The target is an SDR family NAD(P)-dependent oxidoreductase from a Geminicoccaceae bacterium.

Target sequence: MPDATLKDRVLLVTGASRGIGRAVALAAAREGAQVVAVARTKAALEELDDDLRAEGHALTLLPLDLKDGDAVDRLGPSLYHRFGRLDGLVHAAAEHGPLTPTWQLDPKALEATVALHAFSAQRLIRTLDPVLKAGEGGAAVFLKDADVPPGTPFMAAYAAAKAALEAVVQAYAAELATPRLRVRLHDPGPTGTRLWQARYPGRPIAEQATPDERAPAILDLLRGG

Starting minibinder: SENDKFQAHLNKEVEKRPPKEGIEFVKKLIREFLRKQGISERDVEMAVALFEYLIEISRKVAKDGKDLESEQIKNIIKQVMKYIRTLVKKKKAQ

Here is the predicted structure of the unmutated complex.
Amino acid sequence: MPDATLKDRVLLVTGASRGIGRAVALAAAREGAQVVAVARTKAALEELDDDLRAEGHALTLLPLDLKDGDAVDRLGPSLYHRFGRLDGLVHAAAEHGPLTPTWQLDPKALEATVALHAFSAQRLIRTLDPVLKAGEGGAAVFLKDADVPPGTPFMAAYAAAKAALEAVVQAYAAELATPRLRVRLHDPGPTGTRLWQARYPGRPIAEQATPDERAPAILDLLRGG
Amino acid sequence: SENDKFQAHLNKEVEKRPPKEGIEFVKKLIREFLRKQGISERDVEMAVALFEYLIEISRKVAKDGKDLESEQIKNIIKQVMKYIRTLVKKKKAQ
């Protein structure tokens, strides 16, 4: 059997204005998915939409700060009203947070980093769970990062945020009664992004795989892999 | 600002030297600058340790095995300066 396409599937992609999220949004839209592209910066989303319109595709643009919990809470009802279902989530929004000794880490920077990665994931799960279950089955993909495990020096905010994300997602996955909703923690591997540059300022982004090279594995997870 | 002038000075000294010598000279200058600001010896050495760590991890992930060049060391300096500015700001607020 040939692999299923994403045609007509309704997908929500966070971090859609750059990096892996952008690459996933592009690739899915090119396969005919209805992509809801979430990012803070409206102009960056419009640039993405312009590129796709030149190819005959369109996005639903959703400028939204994932640290705004009330805005995130409204996503599920809004998506249900507009689409009746959600076939996939890709939570690719990420920030590195500061590089600093742990004892000097600004608590507000720690809070912001954890909120973007982990608190937003929990709220996304909460608001999207009913719409992800409304169809015949869906996928929720969350990006982990094996490059920065707990104990990595100077990266306490990022490591804490990713560890918290993994714990929340793993609990959700373990609680599902049916395999129809698939929850995946996926490590895309080293990717030439702003995140990479923040971590490795001594290396050119071009030395790493592009976000476009990482998107296919994520699309496979959305299809059924 | 004083921090911007210091960063420009670090960049200039890196350009004058082979990369290995530049790295050692940057560590010396960071110590001198922060000590003049009255920063504790512990915090001075942590700033140097951050610089050394970023050098180390950048070398470890080199796809082609090439060592760092002056431009890459300057990018690391830029990142370390974000931390150094927080140290100086906190000291001035005391």

All structures and binding outcomes here are computer predictions, not measurements.

## Design 1

Problem: What does alanine in place of Ile57, in the binder's helix 3, do to the starting design?

Solution: Computed binding goes up. Alanine still meets the target's Tyr200, and binder Tyr53 now reaches target Met155. Trimming the side chain may let the helix settle more snugly. This design becomes the parent, the best so far and the base for further swaps.

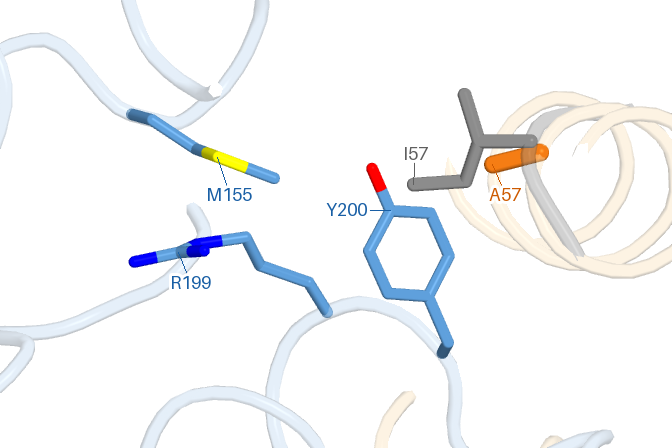
Alanine in place of Ile57 near Met155 and Tyr200, with the old side chain gray, the new one orange and target residues blue. Dashes in these pictures mark polar contacts in a single prediction; only those that persist from model to model count as bonds in the text.

## Design 2

Problem: How does the parent fare with glutamates in place of Leu50 (helix 3) and Ala62 (the following loop)?

Solution: Computed binding drops sharply, and no reliable complex emerges. Leu50 lay against the target's Phe154, and Ala62 against its Arg203. Burying a charge beside an aromatic ring could be costly, but the swaps cannot be judged separately. Neither is kept.

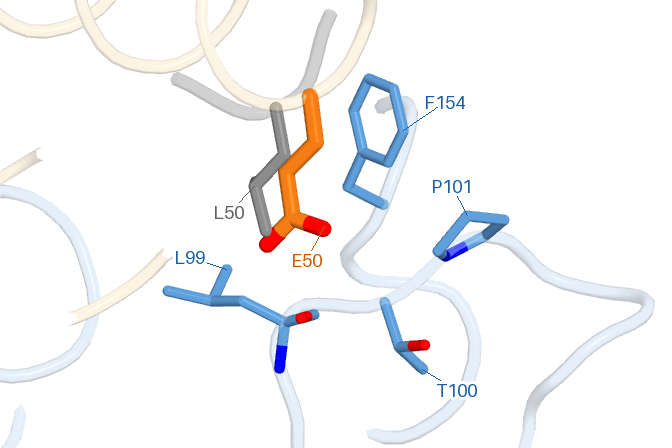
Glutamate in place of Leu50, near target Pro101 and Phe154.

## Design 3

Problem: What follows from arginine in place of Ala49 and asparagine in place of Leu50, both in helix 3?

Solution: The pair underperforms badly in silico and is dropped. Position 49 still only grazes the target's Phe154. Asn50 keeps leucine's contact with that ring, but a polar amide is probably a poor partner for it. Binder Asp43 also loses its hydrogen bond to target Trp103.

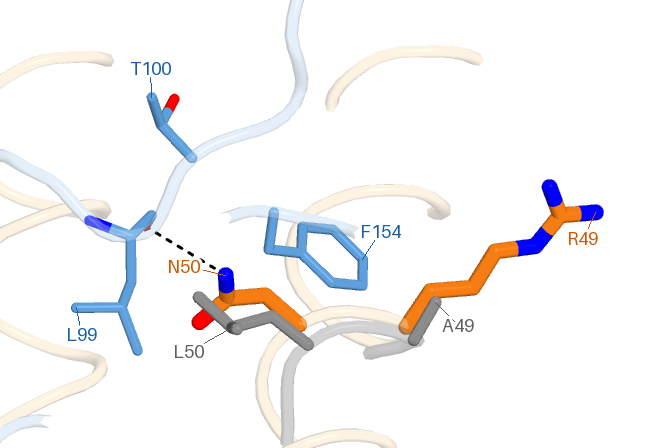
Arginine in place of Ala49 and asparagine in place of Leu50, near target Phe154.

## Design 4

Problem: How does isoleucine in place of Tyr53, in helix 3, compare?

Solution: Computed binding goes down. Isoleucine retains the target's Pro153 and Phe154 but misses Met155, suggesting that tyrosine's long, flat side chain covers this patch better. The salt bridge from binder Asp64 to target Arg203 also disappears. Tyr53 stays.

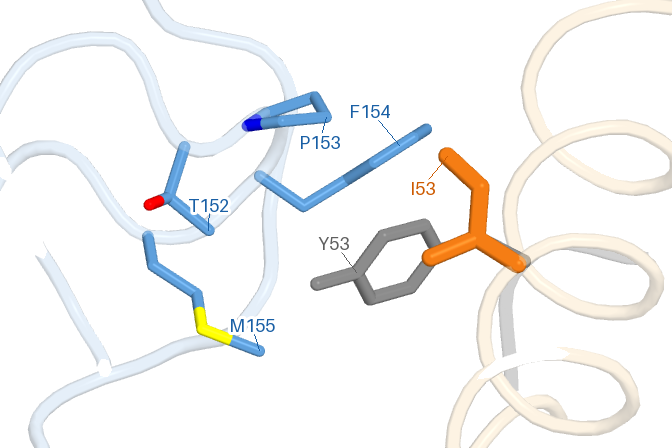
Isoleucine in place of Tyr53, beside target Pro153, Phe154 and Met155.

## Design 5

Problem: What happens with arginine in place of Leu50 alone?

Solution: Computed binding falls steeply, with no dependable bound arrangement. This isolates position 50. Glutamate, asparagine and arginine there all accompany large losses, implying that the target's Phe154 needs a nonpolar neighbour. Leucine remains.

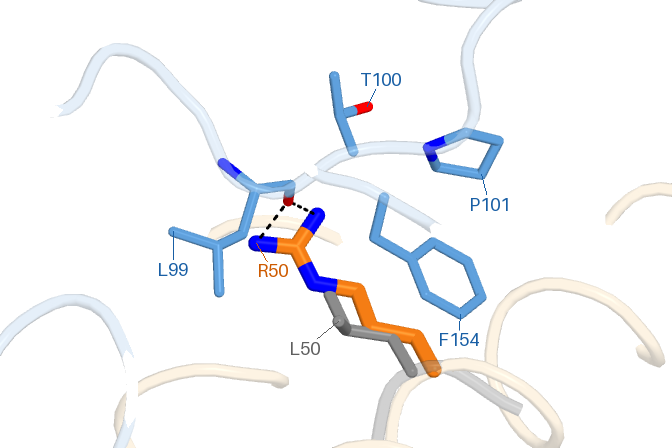
Arginine in place of Leu50, near target Leu99 and Phe154.

## Design 6

Problem: What comes of histidine in place of Tyr53 with glycine in place of Ala62?

Solution: The design underperforms in silico. Like isoleucine, histidine reaches the target's Pro153 and Phe154 but not Met155. Glycine, lacking a side chain, only brushes target Arg203, and binder Asp64 loses its salt bridge there. Either swap could be responsible, and both are discarded.

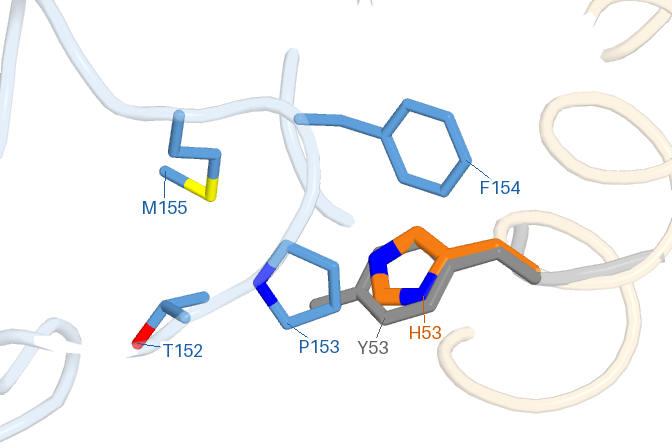
Histidine in place of Tyr53, beside target Pro153, Phe154 and Met155.

## Design 7

Problem: What is the effect of phenylalanine in place of Leu87, in helix 4?

Solution: Down goes computed binding, so leucine stays. Both side chains touch the target's Gln104, but the ring may disturb this polar edge. Hydrogen bonds from binder Asp43 to target Trp103 and binder Lys90 to Gln104 vanish, although binder Tyr83 gains one to Gln104.

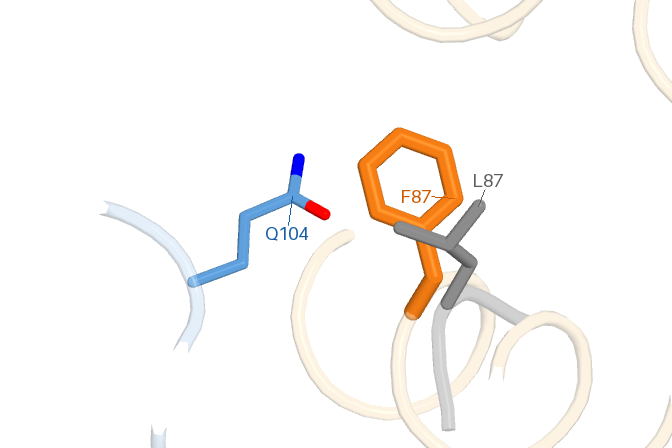
Phenylalanine in place of Leu87, beside target Gln104.

## Design 8

Problem: How does valine in place of Asn75, in helix 4, perform?

Solution: It underperforms the parent in silico and is set aside. Valine keeps the target's Pro201 and adds Gly202, yet binder Ser58 loses its hydrogen bond to the Gly202 backbone. Branching close to the helix may displace this target loop.

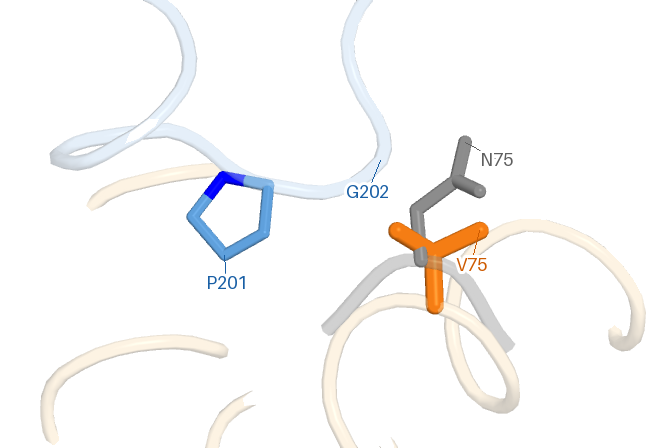
Valine in place of Asn75, beside target Pro201 and Gly202.

## Design 9

Problem: What results from valine in place of Leu54 and aspartate in place of Ser58, both in helix 3?

Solution: Computed binding rises, and this becomes the parent. Valine preserves leucine's contact with the target's Pro201. Aspartate keeps serine's hydrogen bonds, adds one to the backbone of target Arg203 and rests against Tyr200. A carboxylate plausibly suits the loop's backbone NH groups, though this design cannot divide the credit.

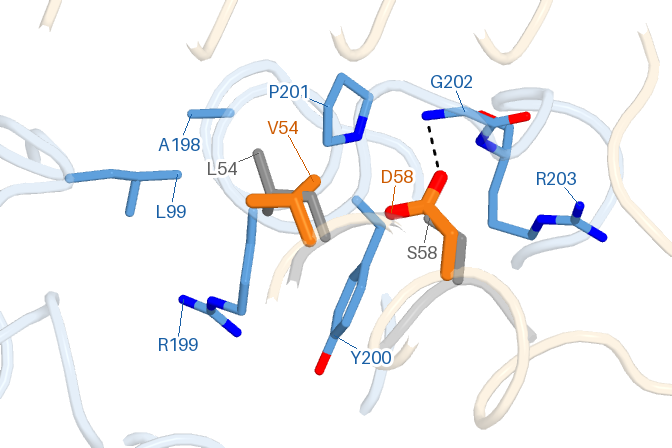
Valine in place of Leu54 and aspartate in place of Ser58, along target Tyr200 to Arg203.

## Design 10

Problem: What does glutamine in place of Ala49, in helix 3, do?

Solution: Computed binding is essentially unchanged. Both residues merely skim the target's Phe154, so the longer side chain appears to add little. The parent keeps alanine.

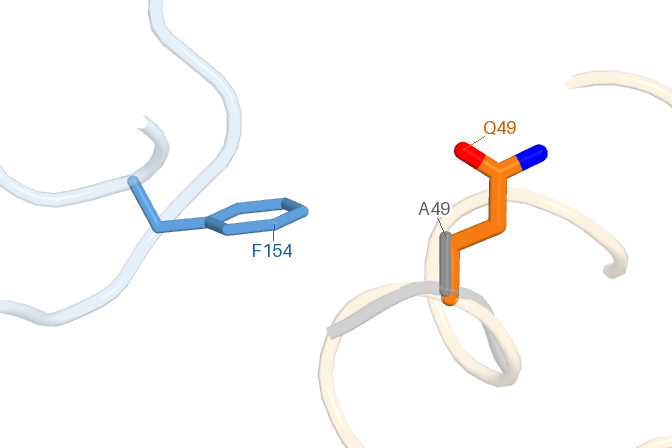
Glutamine in place of Ala49, near target Phe154.

## Design 11

Problem: What happens with serine in place of Asp58, with Val54 retained?

Solution: Computed binding goes down. Serine still hydrogen-bonds to the target's Gly202 but gives up the Tyr200 contact and the side-chain bond to the Arg203 backbone. This isolates a benefit of Asp58, which stays, while Val54's own contribution remains uncertain.

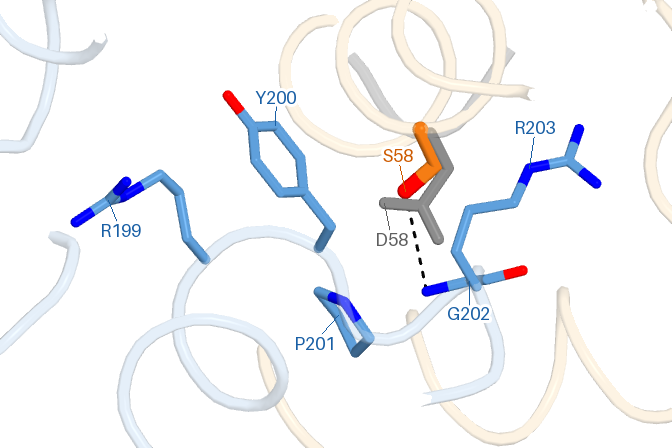
Serine in place of Asp58, along target Tyr200 to Arg203.

## Design 12

Problem: How does phenylalanine in place of Asn75 compare?

Solution: It performs about as well as the parent in silico and is not adopted. The ring meets the target's Pro201, as asparagine does. Since the smaller valine fared worse in an earlier parent, shape may matter more here than bulk.

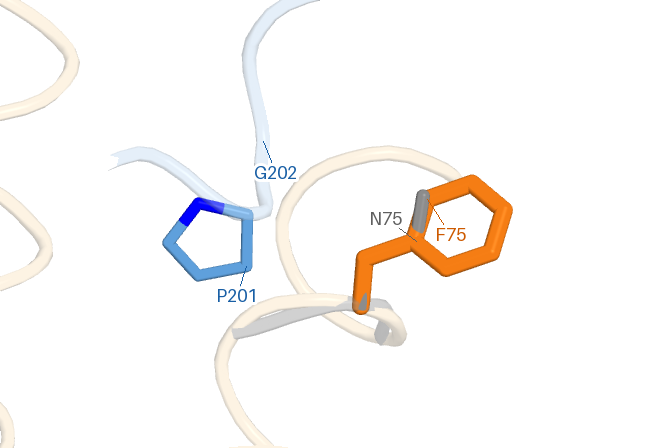
Phenylalanine in place of Asn75, beside target Pro201 and Gly202.

## Design 13

Problem: What follows from aspartate in place of Arg42 (helix 3) and glutamate in place of Gln79 (helix 4)?

Solution: Computed binding declines, and neither swap is kept. Position 42 loses its faint contact with the target's Trp103. Glu79 retains only target Pro201, losing Leu99 and the hydrogen bond to the Ala198 backbone. Glutamine can donate to a carbonyl and charged glutamate cannot, which may explain part of the decline.

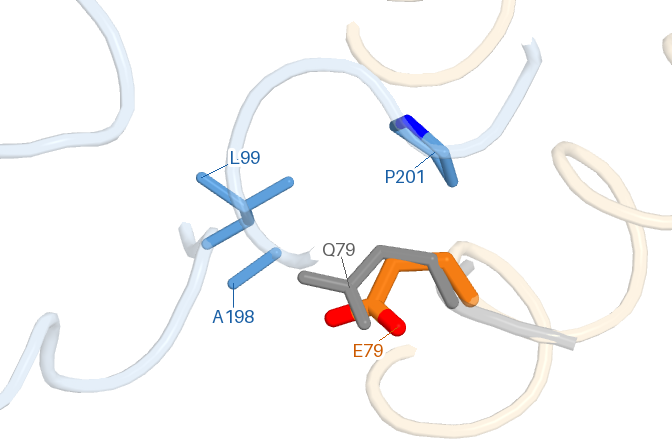
Glutamate in place of Gln79, near target Leu99, Ala198 and Pro201.

## Design 14

Problem: What about isoleucine in place of Met46 (helix 3) with proline in place of Tyr83 (helix 4)?

Solution: This pair underperforms in silico and is dropped. Ile46 keeps the target's Pro101 but loses Trp103 and Phe154. Pro83 trades tyrosine's broad contact with target Thr100, Pro101 and Gln104 for a backbone hydrogen bond to Gln104. Both swaps shrink the contact surface, and proline may also distort the helix.

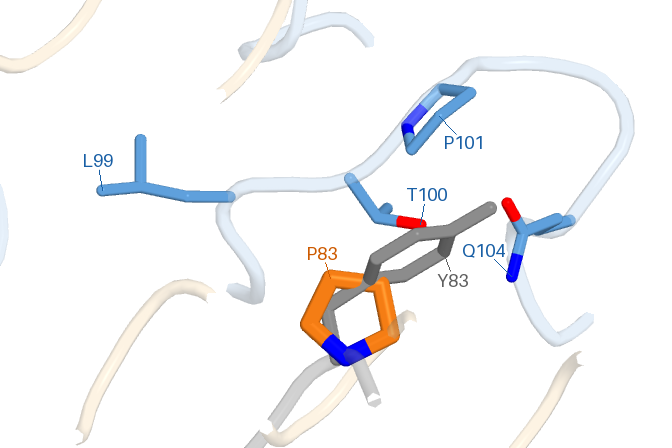
Proline in place of Tyr83, near target Thr100, Pro101 and Gln104.

## Design 15

Problem: What comes of phenylalanine in place of Asp58 and isoleucine in place of Gln79?

Solution: Computed binding plunges, and the complex cannot be placed with confidence. Neither new side chain can reproduce the old hydrogen bonds to the target's backbone at Ala198, Gly202 and Arg203. That is a likely cause, though each swap's share is unknown. The parent stands.

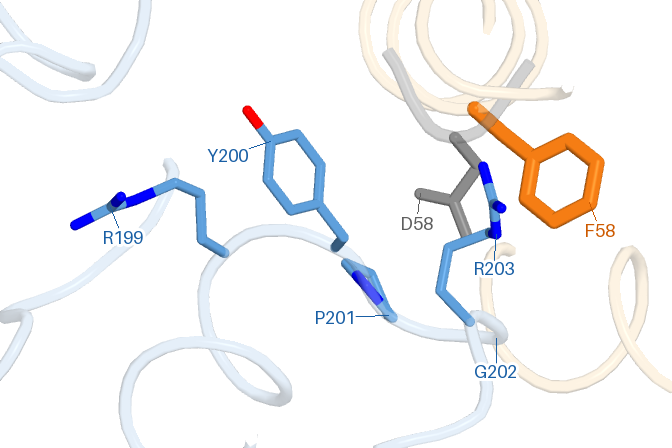
Phenylalanine in place of Asp58, along target Tyr200 to Arg203.

## Design 16

Problem: What does tryptophan in place of Ala62, in the loop after helix 3, do?

Solution: It outperforms the parent in silico and replaces it. Alanine touched only the target's Arg203, whereas the broad indole also reaches Trp196, Glu207 and Gln208. Binder Asp64 regains its salt bridge to Arg203. The added coverage seems to outweigh binder Asp58's lost hydrogen bonds to that arginine.

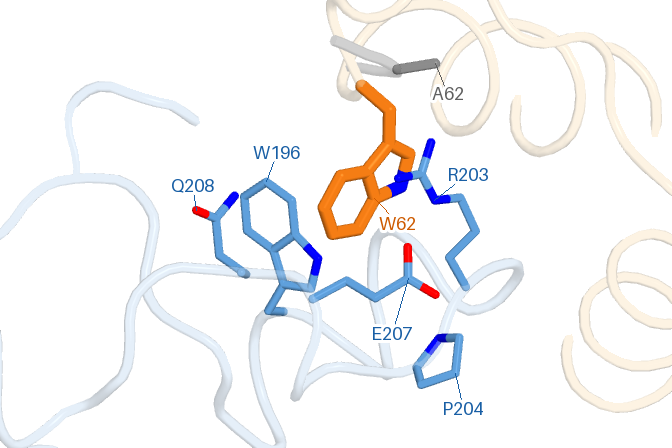
Tryptophan in place of Ala62, among target Trp196, Arg203, Glu207 and Gln208.

## Design 17

Problem: With Trp62 present, what does glutamine in place of Ala49 do?

Solution: Computed binding holds about level. Position 49 again only skirts the target's Phe154, apparently too peripheral for glutamine to help. Alanine stays.

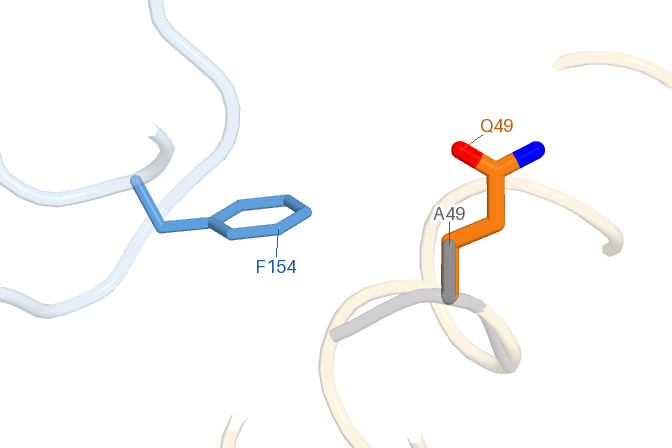
Glutamine in place of Ala49, near target Phe154.

## What the target wants

Design 16 is the best overall, carrying Val54, Ala57, Asp58 and Trp62. It far outperforms the starting design in silico, and its interface is predicted with confidence.

Final sequence: SENDKFQAHLNKEVEKRPPKEGIEFVKKLIREFLRKQGISERDVEMAVALFEYVIEADRKVWKDGKDLESEQIKNIIKQVMKYIRTLVKKKKAQ

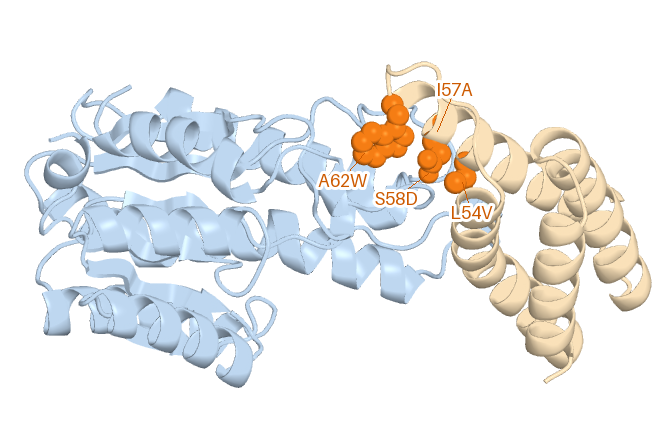
The final complex, with the target pale blue, the binder pale orange and side chains that differ from the start as orange spheres.

At the target's Pro153, Phe154 and Met155 patch, the predictions favor nonpolar Leu50 and broad, aromatic Tyr53 on the binder. Nearby, binder Met46 and Tyr83 cover target Pro101, while binder Asp43 and Lys90 hydrogen-bond to target Gln104.

Along the target's Trp196 to Gln208 stretch, they favor a small residue at binder position 57, aspartate at 58 and a large aromatic at 62. Binder Gln79 supplies a hydrogen bond to the target's backbone, although it is never tested alone.

The predictions argue against charged or polar residues at binder position 50, smaller ones at 53, valine at 75, phenylalanine at 87, and removing the hydrogen-bonding side chains at 58 and 79 together. Glutamine at 49 and phenylalanine at 75 are tolerated without computed gain.